The target is a peptidase C39-like domain-containing protein from Enterobacterales.

Target sequence: MEKIQASLLAPAKQGELDSLCGLYSVINTLYWFYGQKVRRKPLFRALVHHLSQHSSIADYLTNGMESPQIDCLLHFLQTSRYKRYPITVYCPFLTQPNVSTKAILAQCQEWLEHNHGVILLGDQYHWSVVTHIDDDWLCFFDSGSRKHIHRHRWSLRHQQGKYQLFKDAIYFIGQGKQP

Starting minibinder sequence: MEDEEDKVVDAIIRSLWEELKEAIKKYGNNLPDEDKKILGFLNYHYTDGKDFISEEEFKEIIRKS

In silico complex, binder last:
Amino acid sequence: MEKIQASLLAPAKQGELDSLCGLYSVINTLYWFYGQKVRRKPLFRALVHHLSQHSSIADYLTNGMESPQIDCLLHFLQTSRYKRYPITVYCPFLTQPNVSTKAILAQCQEWLEHNHGVILLGDQYHWSVVTHIDDDWLCFFDSGSRKHIHRHRWSLRHQQGKYQLFKDAIYFIGQGKQP
Amino acid sequence: MEDEEDKVVDAIIRSLWEELKEAIKKYGNNLPDEDKKILGFLNYHYTDGKDFISEEEFKEIIRKS
């Protein structure tokens, strides 16, 4: 499967002011793998409905989403009618207590290079889909304005002018069923 | 299944819109940030401006804040 075909897709875009980037990142993950087969408006509504069964949607709209909500949405994709578009989900850094920023990015790059997948990534500002990492850049399929962000802009530590990595907000997502 | 989901989501969207209209009446030019986020979501994804707020009115609320 060649990534050139996937690069011709346009990601679903969030509104200018809303904090639903997590929801759109889940949609864009599925759309990246399956393209036009995924009807995005029905999927959006199904995800909103699923979230509404657990908490107030207004809270997500104003405060954004965290890893538990992302877990909830990914589980829904795997167990609902959307299981017809199978994905695998791994969170490799939850069990790595002493991993460095450099090691995280290197593992992300290696995984993307050897697998047909994407990385669903949250930082202190935004959830986004990473489709490629090279020696200089992370490349995005993003609901907002992100296209490329330099590797040096990322840190496990909270730092002015940097995007913070959170080990529980890095999801390796592959196309297909688990082997 | 989709029909039931659509009805629930529509009810949620309507409830958010009614709450937002009350906030607009109460705060006018000083709409809280939380309510601006809800307005952006509703105007971008669900409302076509026919029943609630036109695109021009939305932009004016944002500009005033």

All structures and binding outcomes here come from computational prediction, and none has been tested in an experiment.

## Design 1: both ends of a helix pair

What happens when the starting binder, our first template, receives E2→Q/E5→Q/K37→H/Y44→R?

Prediction: Binding is reduced. These mutations lie in the binder's first two helices, but neither sequence docks convincingly, so there are no reliable contacts to explain the difference. The template stays.

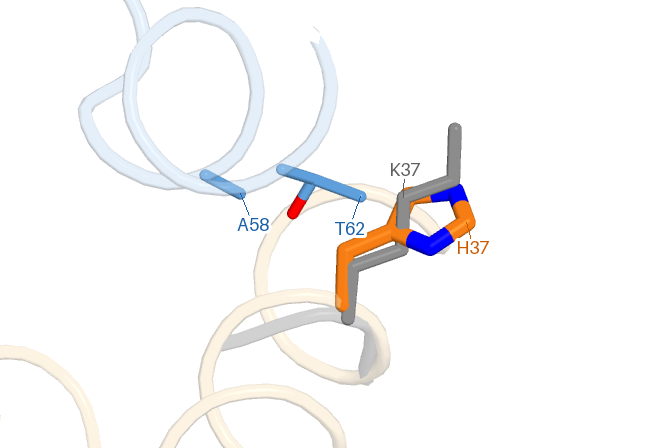
K37→H near target A58 and T62, with the old binder overlaid on the new pose; in close-ups, old side chains are gray, new ones orange and target residues blue. Here and below, any dashes link polar atoms that lie close in one sampled model; the discussion ignores those that don't recur across predictions.

## Design 2: position 12

Can polar asparagine stand in for isoleucine in helix 1, as I12→N?

Prediction: The calculation disfavors it. Placement remains uncertain before and after. Losing a hydrophobic side chain may be the cost, but no contact establishes this.

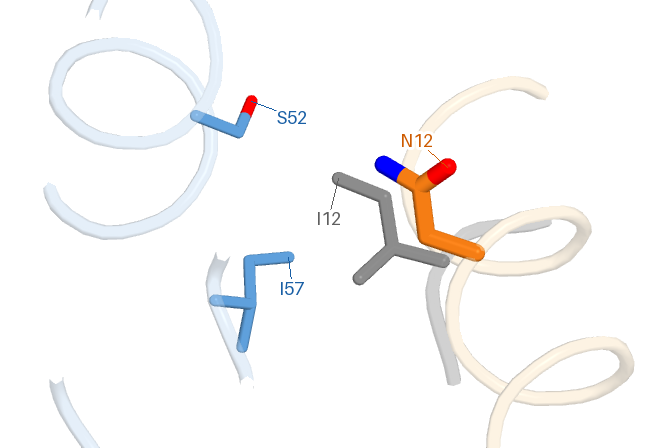
I12→N near target S52 and I57.

## Design 3: a helix and a loop

What does R14→A/F52→P do?

Prediction: Binding is greatly improved, and this design becomes the template. The binder now has a defined pose. Its A14, in helix 1, makes no lasting target contact, and loop residue P52 only grazes target K13 and Q14. Alanine suits helices and proline restricts loops, so the benefit may lie in the binder's shape, though neither mutation can be credited alone.

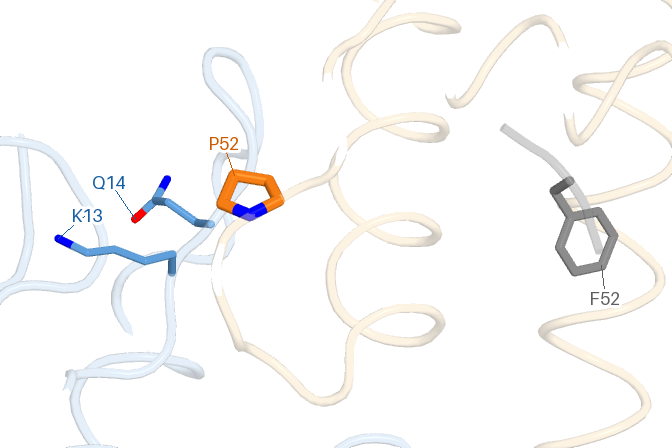
F52→P near target K13 and Q14, with the old binder overlaid on the new pose.

## Design 4: helix 2

How does the new template respond to D33→E/H45→F?

Prediction: The pair is expected to reduce affinity. Binder position 33 stays clear of the target. H45 hydrogen-bonds to target K41 and R45 while packing against both and against target F44. Phenylalanine keeps only the packing with F44 and R45. The lost polar bonds plausibly outweigh a new one between binder K37 and the backbone of target T62.

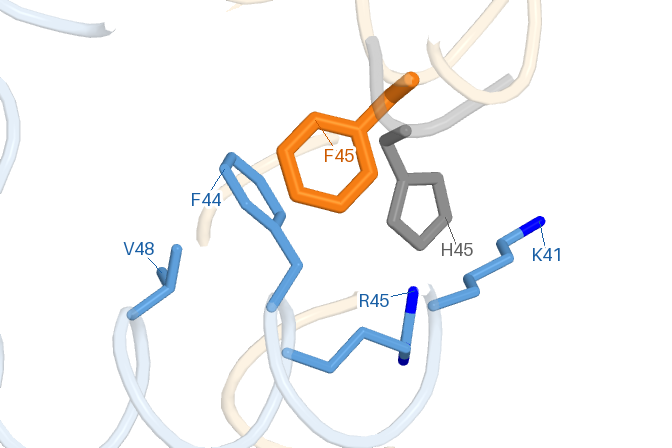
H45→F among target K41, F44, R45 and V48.

## Design 5: positions 6 and 49

What follows from D6→V/G49→Q?

Prediction: Binding is reduced. Binder D6 forms a salt bridge and a backbone hydrogen bond with target R45, whereas valine merely packs there. Loop residue G49 bonds backbone to backbone with target K13, while glutamine just brushes target Y24. The pose shifts, bringing new contacts with target V48 and T62. However, binder D10 loses its bridge to R45, and binder F41 leaves target V48 and I57. Either mutation could be responsible.

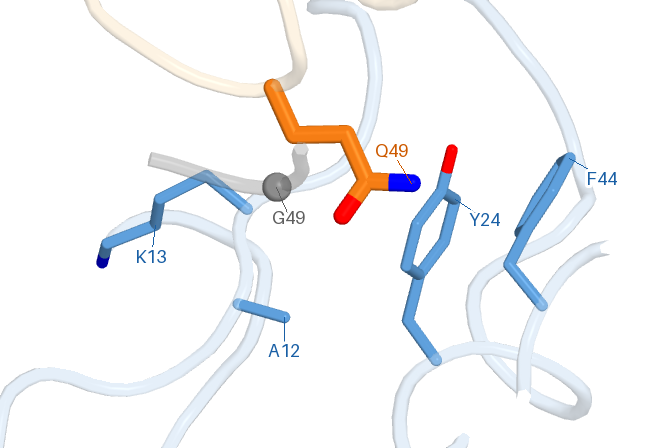
G49→Q near target A12, K13, Y24 and F44.

## Design 6: position 10

Does one extra methylene matter, as in D10→E?

Prediction: The calculation strongly disfavors it. Both acids reach from helix 1 to form a salt bridge with target R45, and binder K37 even gains a hydrogen bond to the backbone of target T62. The contacts do not explain this outcome.

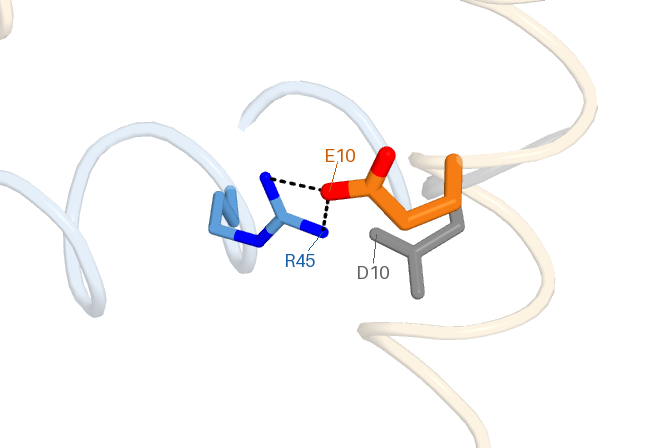
D10→E beside target R45.

## Design 7: position 34

What if an acid in helix 2 becomes hydrophobic, through E34→L?

Prediction: This is expected to enhance affinity, and L34 joins the template. Glutamate has no persistent target contact, while leucine lightly touches target A58, L61 and T62. That patch is largely nonpolar, so it probably accommodates a hydrocarbon side chain more readily than a charge.

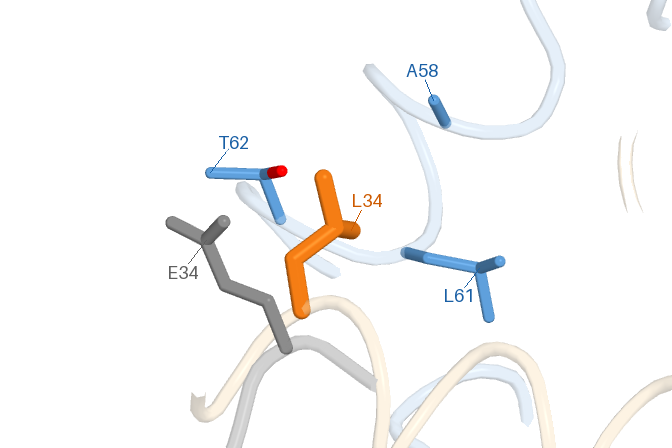
E34→L near target A58, L61 and T62.

## Design 8: position 6

How does the same kind of exchange fare in helix 1, as D6→L?

Prediction: Binding is sharply reduced. Leucine packs against target R45 but gives up the salt bridge and backbone hydrogen bond. Binder H45 also loses its hydrogen bond to R45 and its packing on target K41 and R45, although binder V9 gains target V48. The aspartate may help hold the arginine where other binder residues can use it.

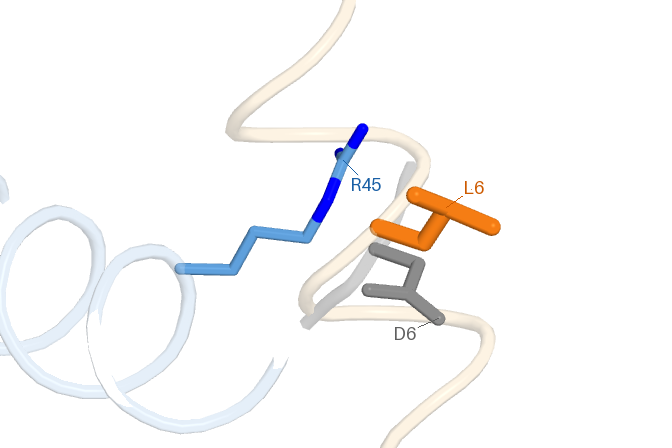
D6→L beside target R45.

## Design 9: helix 1 and the loop

What comes of V9→Y/D10→I/K50→R/P52→G?

Prediction: The calculation strongly disfavors the set, and no reliable pose remains. In the template, V9 packs on target R45 and H49, D10 pairs with R45, and K50 and P52 lightly touch the target around K13. Removing an acid, enlarging V9 and loosening the loop could each contribute.

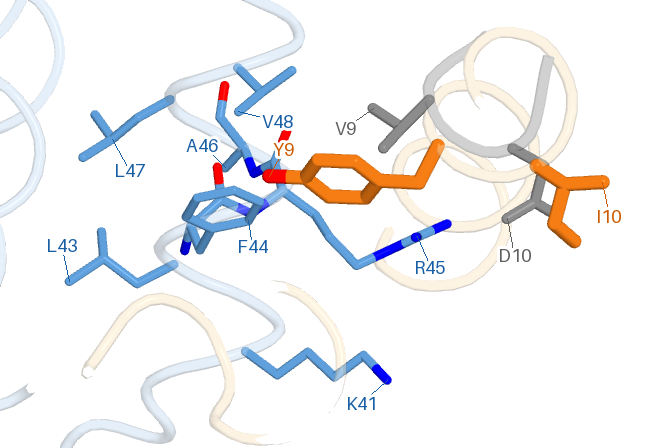
D10→I and V9→Y near target F44, R45 and V48, with the variant overlaid on the template's pose.

## Design 10: position 5

What does the charge reversal E5→K do?

Prediction: A large loss of affinity is expected. Binder E5 rests on target A46 and H49 and forms a salt bridge with target R81. With lysine, the binder has no dependable placement. Putting a positive charge beside that arginine probably turns attraction into repulsion.

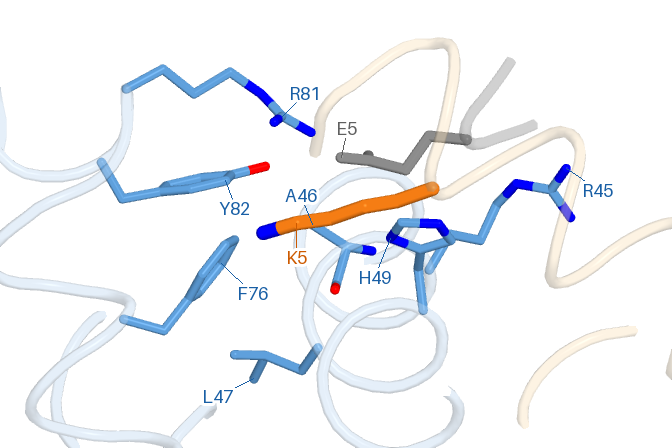
E5→K near target A46, H49 and R81, with the variant overlaid on the template's pose.

## Design 11: longer side chains

What happens to helix 1 with D6→E/V9→Y?

Prediction: Binding is greatly reduced. Glutamate keeps the charge but only skims target R45. Tyrosine packs on target F44, R45 and V48, leaving the H49 contact that valine makes. Binder D10 loses its salt bridge, Y44 loses target I27, and H45 no longer packs on target K41. The added bulk may disturb the fit around R45.

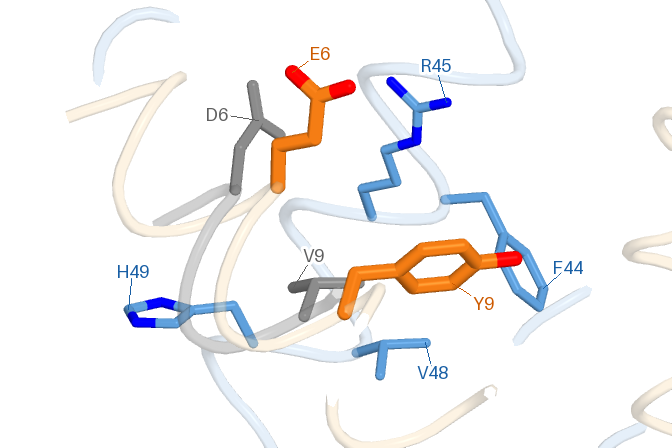
V9→Y and D6→E near target F44, R45, V48 and H49.

## Design 12: an acid and a glycine

And if the combination is D6→E/G49→Y?

Prediction: It is strongly disfavored by the calculation, and the pose becomes uncertain. Both mutations alter residues that bond to the target, D6 at R45 and G49 at K13. The short acid and the glycine's backbone freedom may both matter, but the pair cannot separate them.

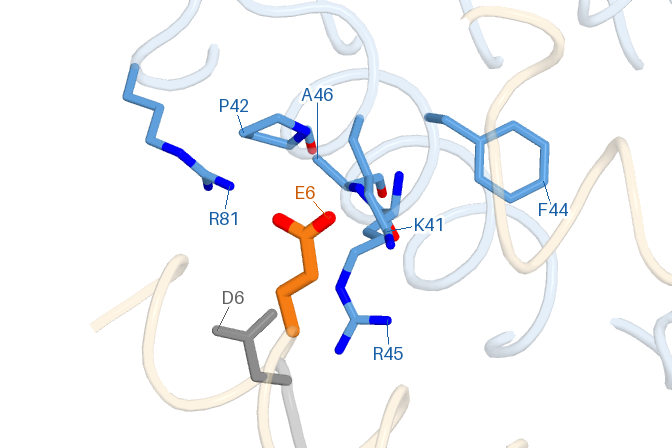
D6→E near target R45, with the variant overlaid on the template's pose.

## Design 13: three helices

How does V9→F/K37→R/F41→Q/E55→F fare?

Prediction: Binding is much reduced, with no trustworthy pose. In the template, F41 sits against target L20, F44, V48, I57 and L61, a hydrophobic surface poorly suited to glutamine. That is a plausible cause, but V9 at target R45 and H49, K37 at target S19 and L61, and E55 near target E16 all change too.

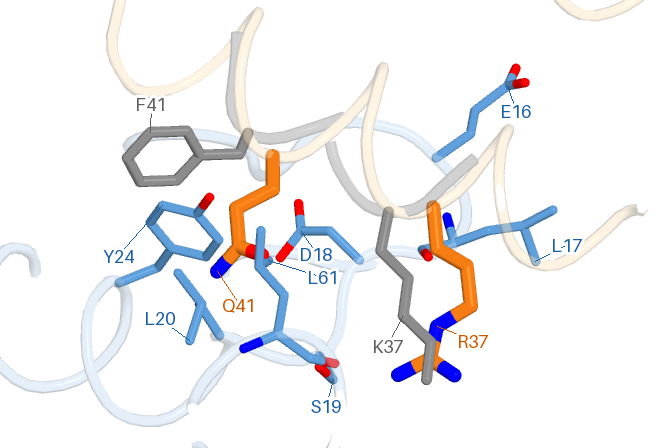
F41→Q and K37→R near target S19, L20 and L61, with the variant overlaid on the template's pose.

## Design 14: acids, ring and loop

What is the effect of D6→Q/D10→E/F41→L/G49→E?

Prediction: The set is expected to reduce affinity greatly, and docking becomes unreliable. Both aspartates facing target R45 change, F41 shrinks, and the glycine bonding to target K13 gains a side chain. Since D10→E is already strongly disfavored alone, this says little about the other mutations.

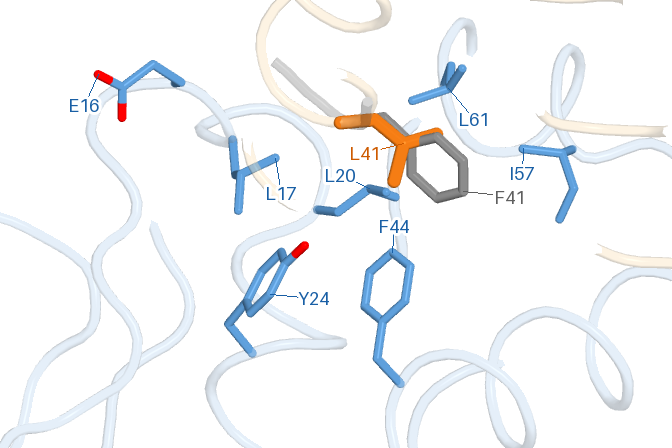
F41→L near target L20, F44, I57 and L61, with the variant overlaid on the template's pose.

## Design 15: aromatic and polar exchanges

What about E5→F/V9→Y/L34→E/K37→Q?

Prediction: The calculation heavily disfavors it and finds no convincing pose. The set removes the acid that pairs with target R81, enlarges V9, restores the charge near target L61, and replaces the lysine lying on target S19 and L61. Several losses may add together.

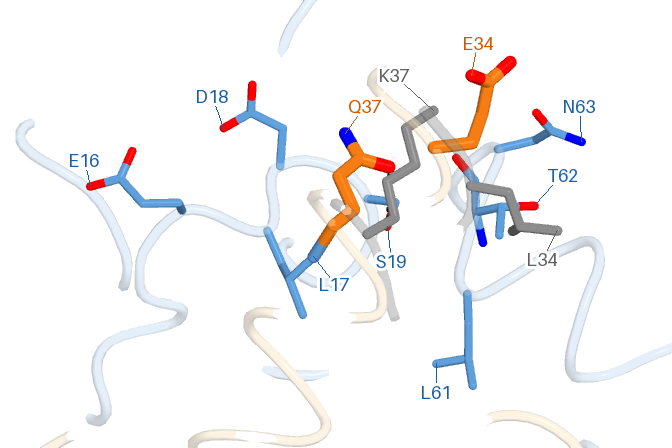
K37→Q and L34→E near target S19, L61 and T62, with the variant overlaid on the template's pose.

## Design 16: two glutamates

What happens on removing two charges with E5→Y/E55→Q?

Prediction: Binding is markedly reduced. Tyrosine preserves the packing on target A46 and H49 but loses the salt bridge to R81, and binder H45 stops packing on target K41 and R45. In helix 3, Q55 removes a like-charge pairing with target E16, which should be harmless. Position 5 is therefore the likelier cause, consistent with E5→K.

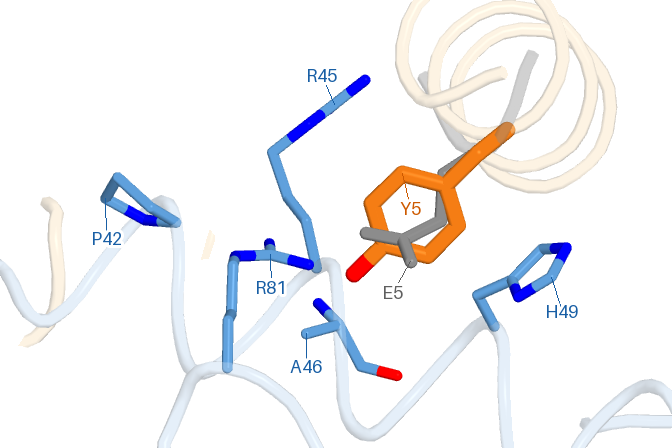
E5→Y near target A46, H49 and R81.

## Design 17: side-chain size in helix 2

Can a smaller residue and a larger one be combined, as I38→V/F41→W?

Prediction: A steep drop in affinity is expected, and the pose is no longer dependable. Binder I38 only grazes target L61, while F41 is extensively packed. Tryptophan may be too large for that hydrophobic site, though the valine could also contribute.

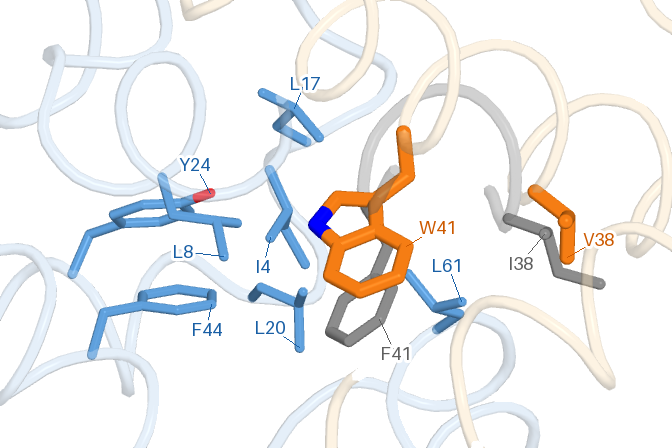
F41→W and I38→V near target L20, F44 and L61, with the variant overlaid on the template's pose.

## Design 18: from helix 2 to helix 3

What does K37→N/Y44→F/D48→G/E55→Q bring?

Prediction: Binding is improved, and all four mutations enter the template. N37 packs on target D18 and L61 and hydrogen-bonds to the backbones of S19 and L61. Binder F44 keeps the tyrosine's contacts with target A12, K13, Y24, I27 and F44 and adds Q14, which binder P52 now packs against too. G48 trades a salt bridge with target K41 for a backbone hydrogen bond to target R40. Q55 rests on target E16 without charge repulsion. Each change could help, but none is tested alone.

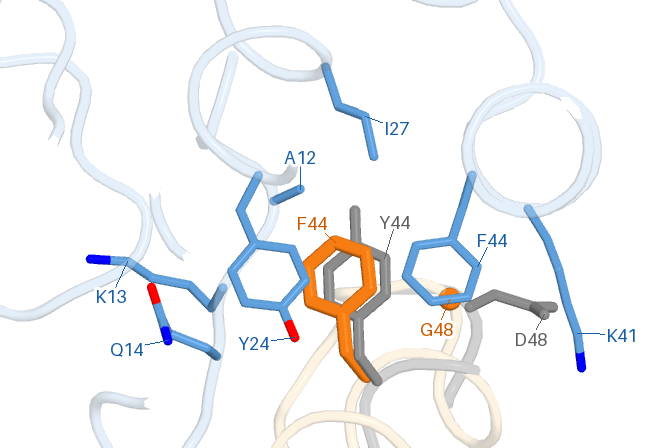
Y44→F and D48→G near target K13, Q14, Y24, I27, K41 and F44.

## What this target wants

Design 18 is the best overall, with a confidently modelled interface and far better predicted binding than the start. It carries R14→A/E34→L/K37→N/Y44→F/D48→G/F52→P/E55→Q.

Final sequence: MEDEEDKVVDAIIASLWEELKEAIKKYGNNLPDLDKNILGFLNFHYTGGKDPISQEEFKEIIRKS

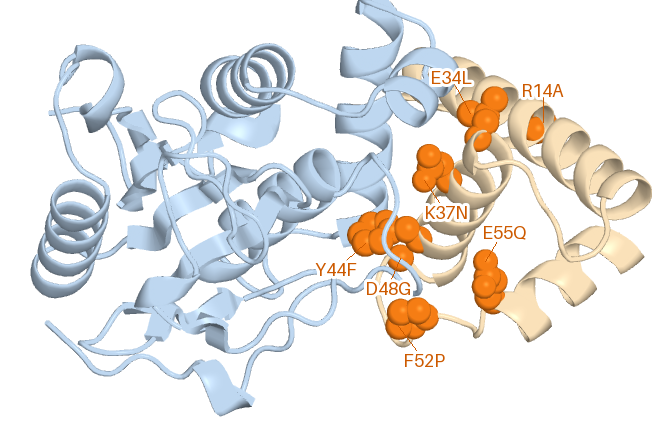
The final complex, with the target pale blue, the binder pale orange and side chains that differ from the start as orange spheres.

The predictions favor acids along binder helix 1: E2 and E5 facing target R81, and the short aspartates D6 and D10 facing target R45. Compact hydrophobic residues accompany them, with V8 and V9 at target H49, I12 at I57 and L16 at L61.

In helix 2, they favor F41 on the target's hydrophobic surface, binder F44 near target Y24 and I27, and L34 beside target L61. Polar N37 and H45 supply hydrogen bonds. Beyond that helix, G48 and G49 bond through their backbones, P52 lies along target K13 to G15, and neutral Q55 meets target E16. Many of these preferences rest on grouped mutations or modelled contacts alone.

The calculations argue most directly against reversing the charge at binder position 5, making position 6 hydrophobic, or lengthening D10. Every design that puts an aromatic at position 9, or replaces F41 or G49, is also disfavored, though always alongside other mutations.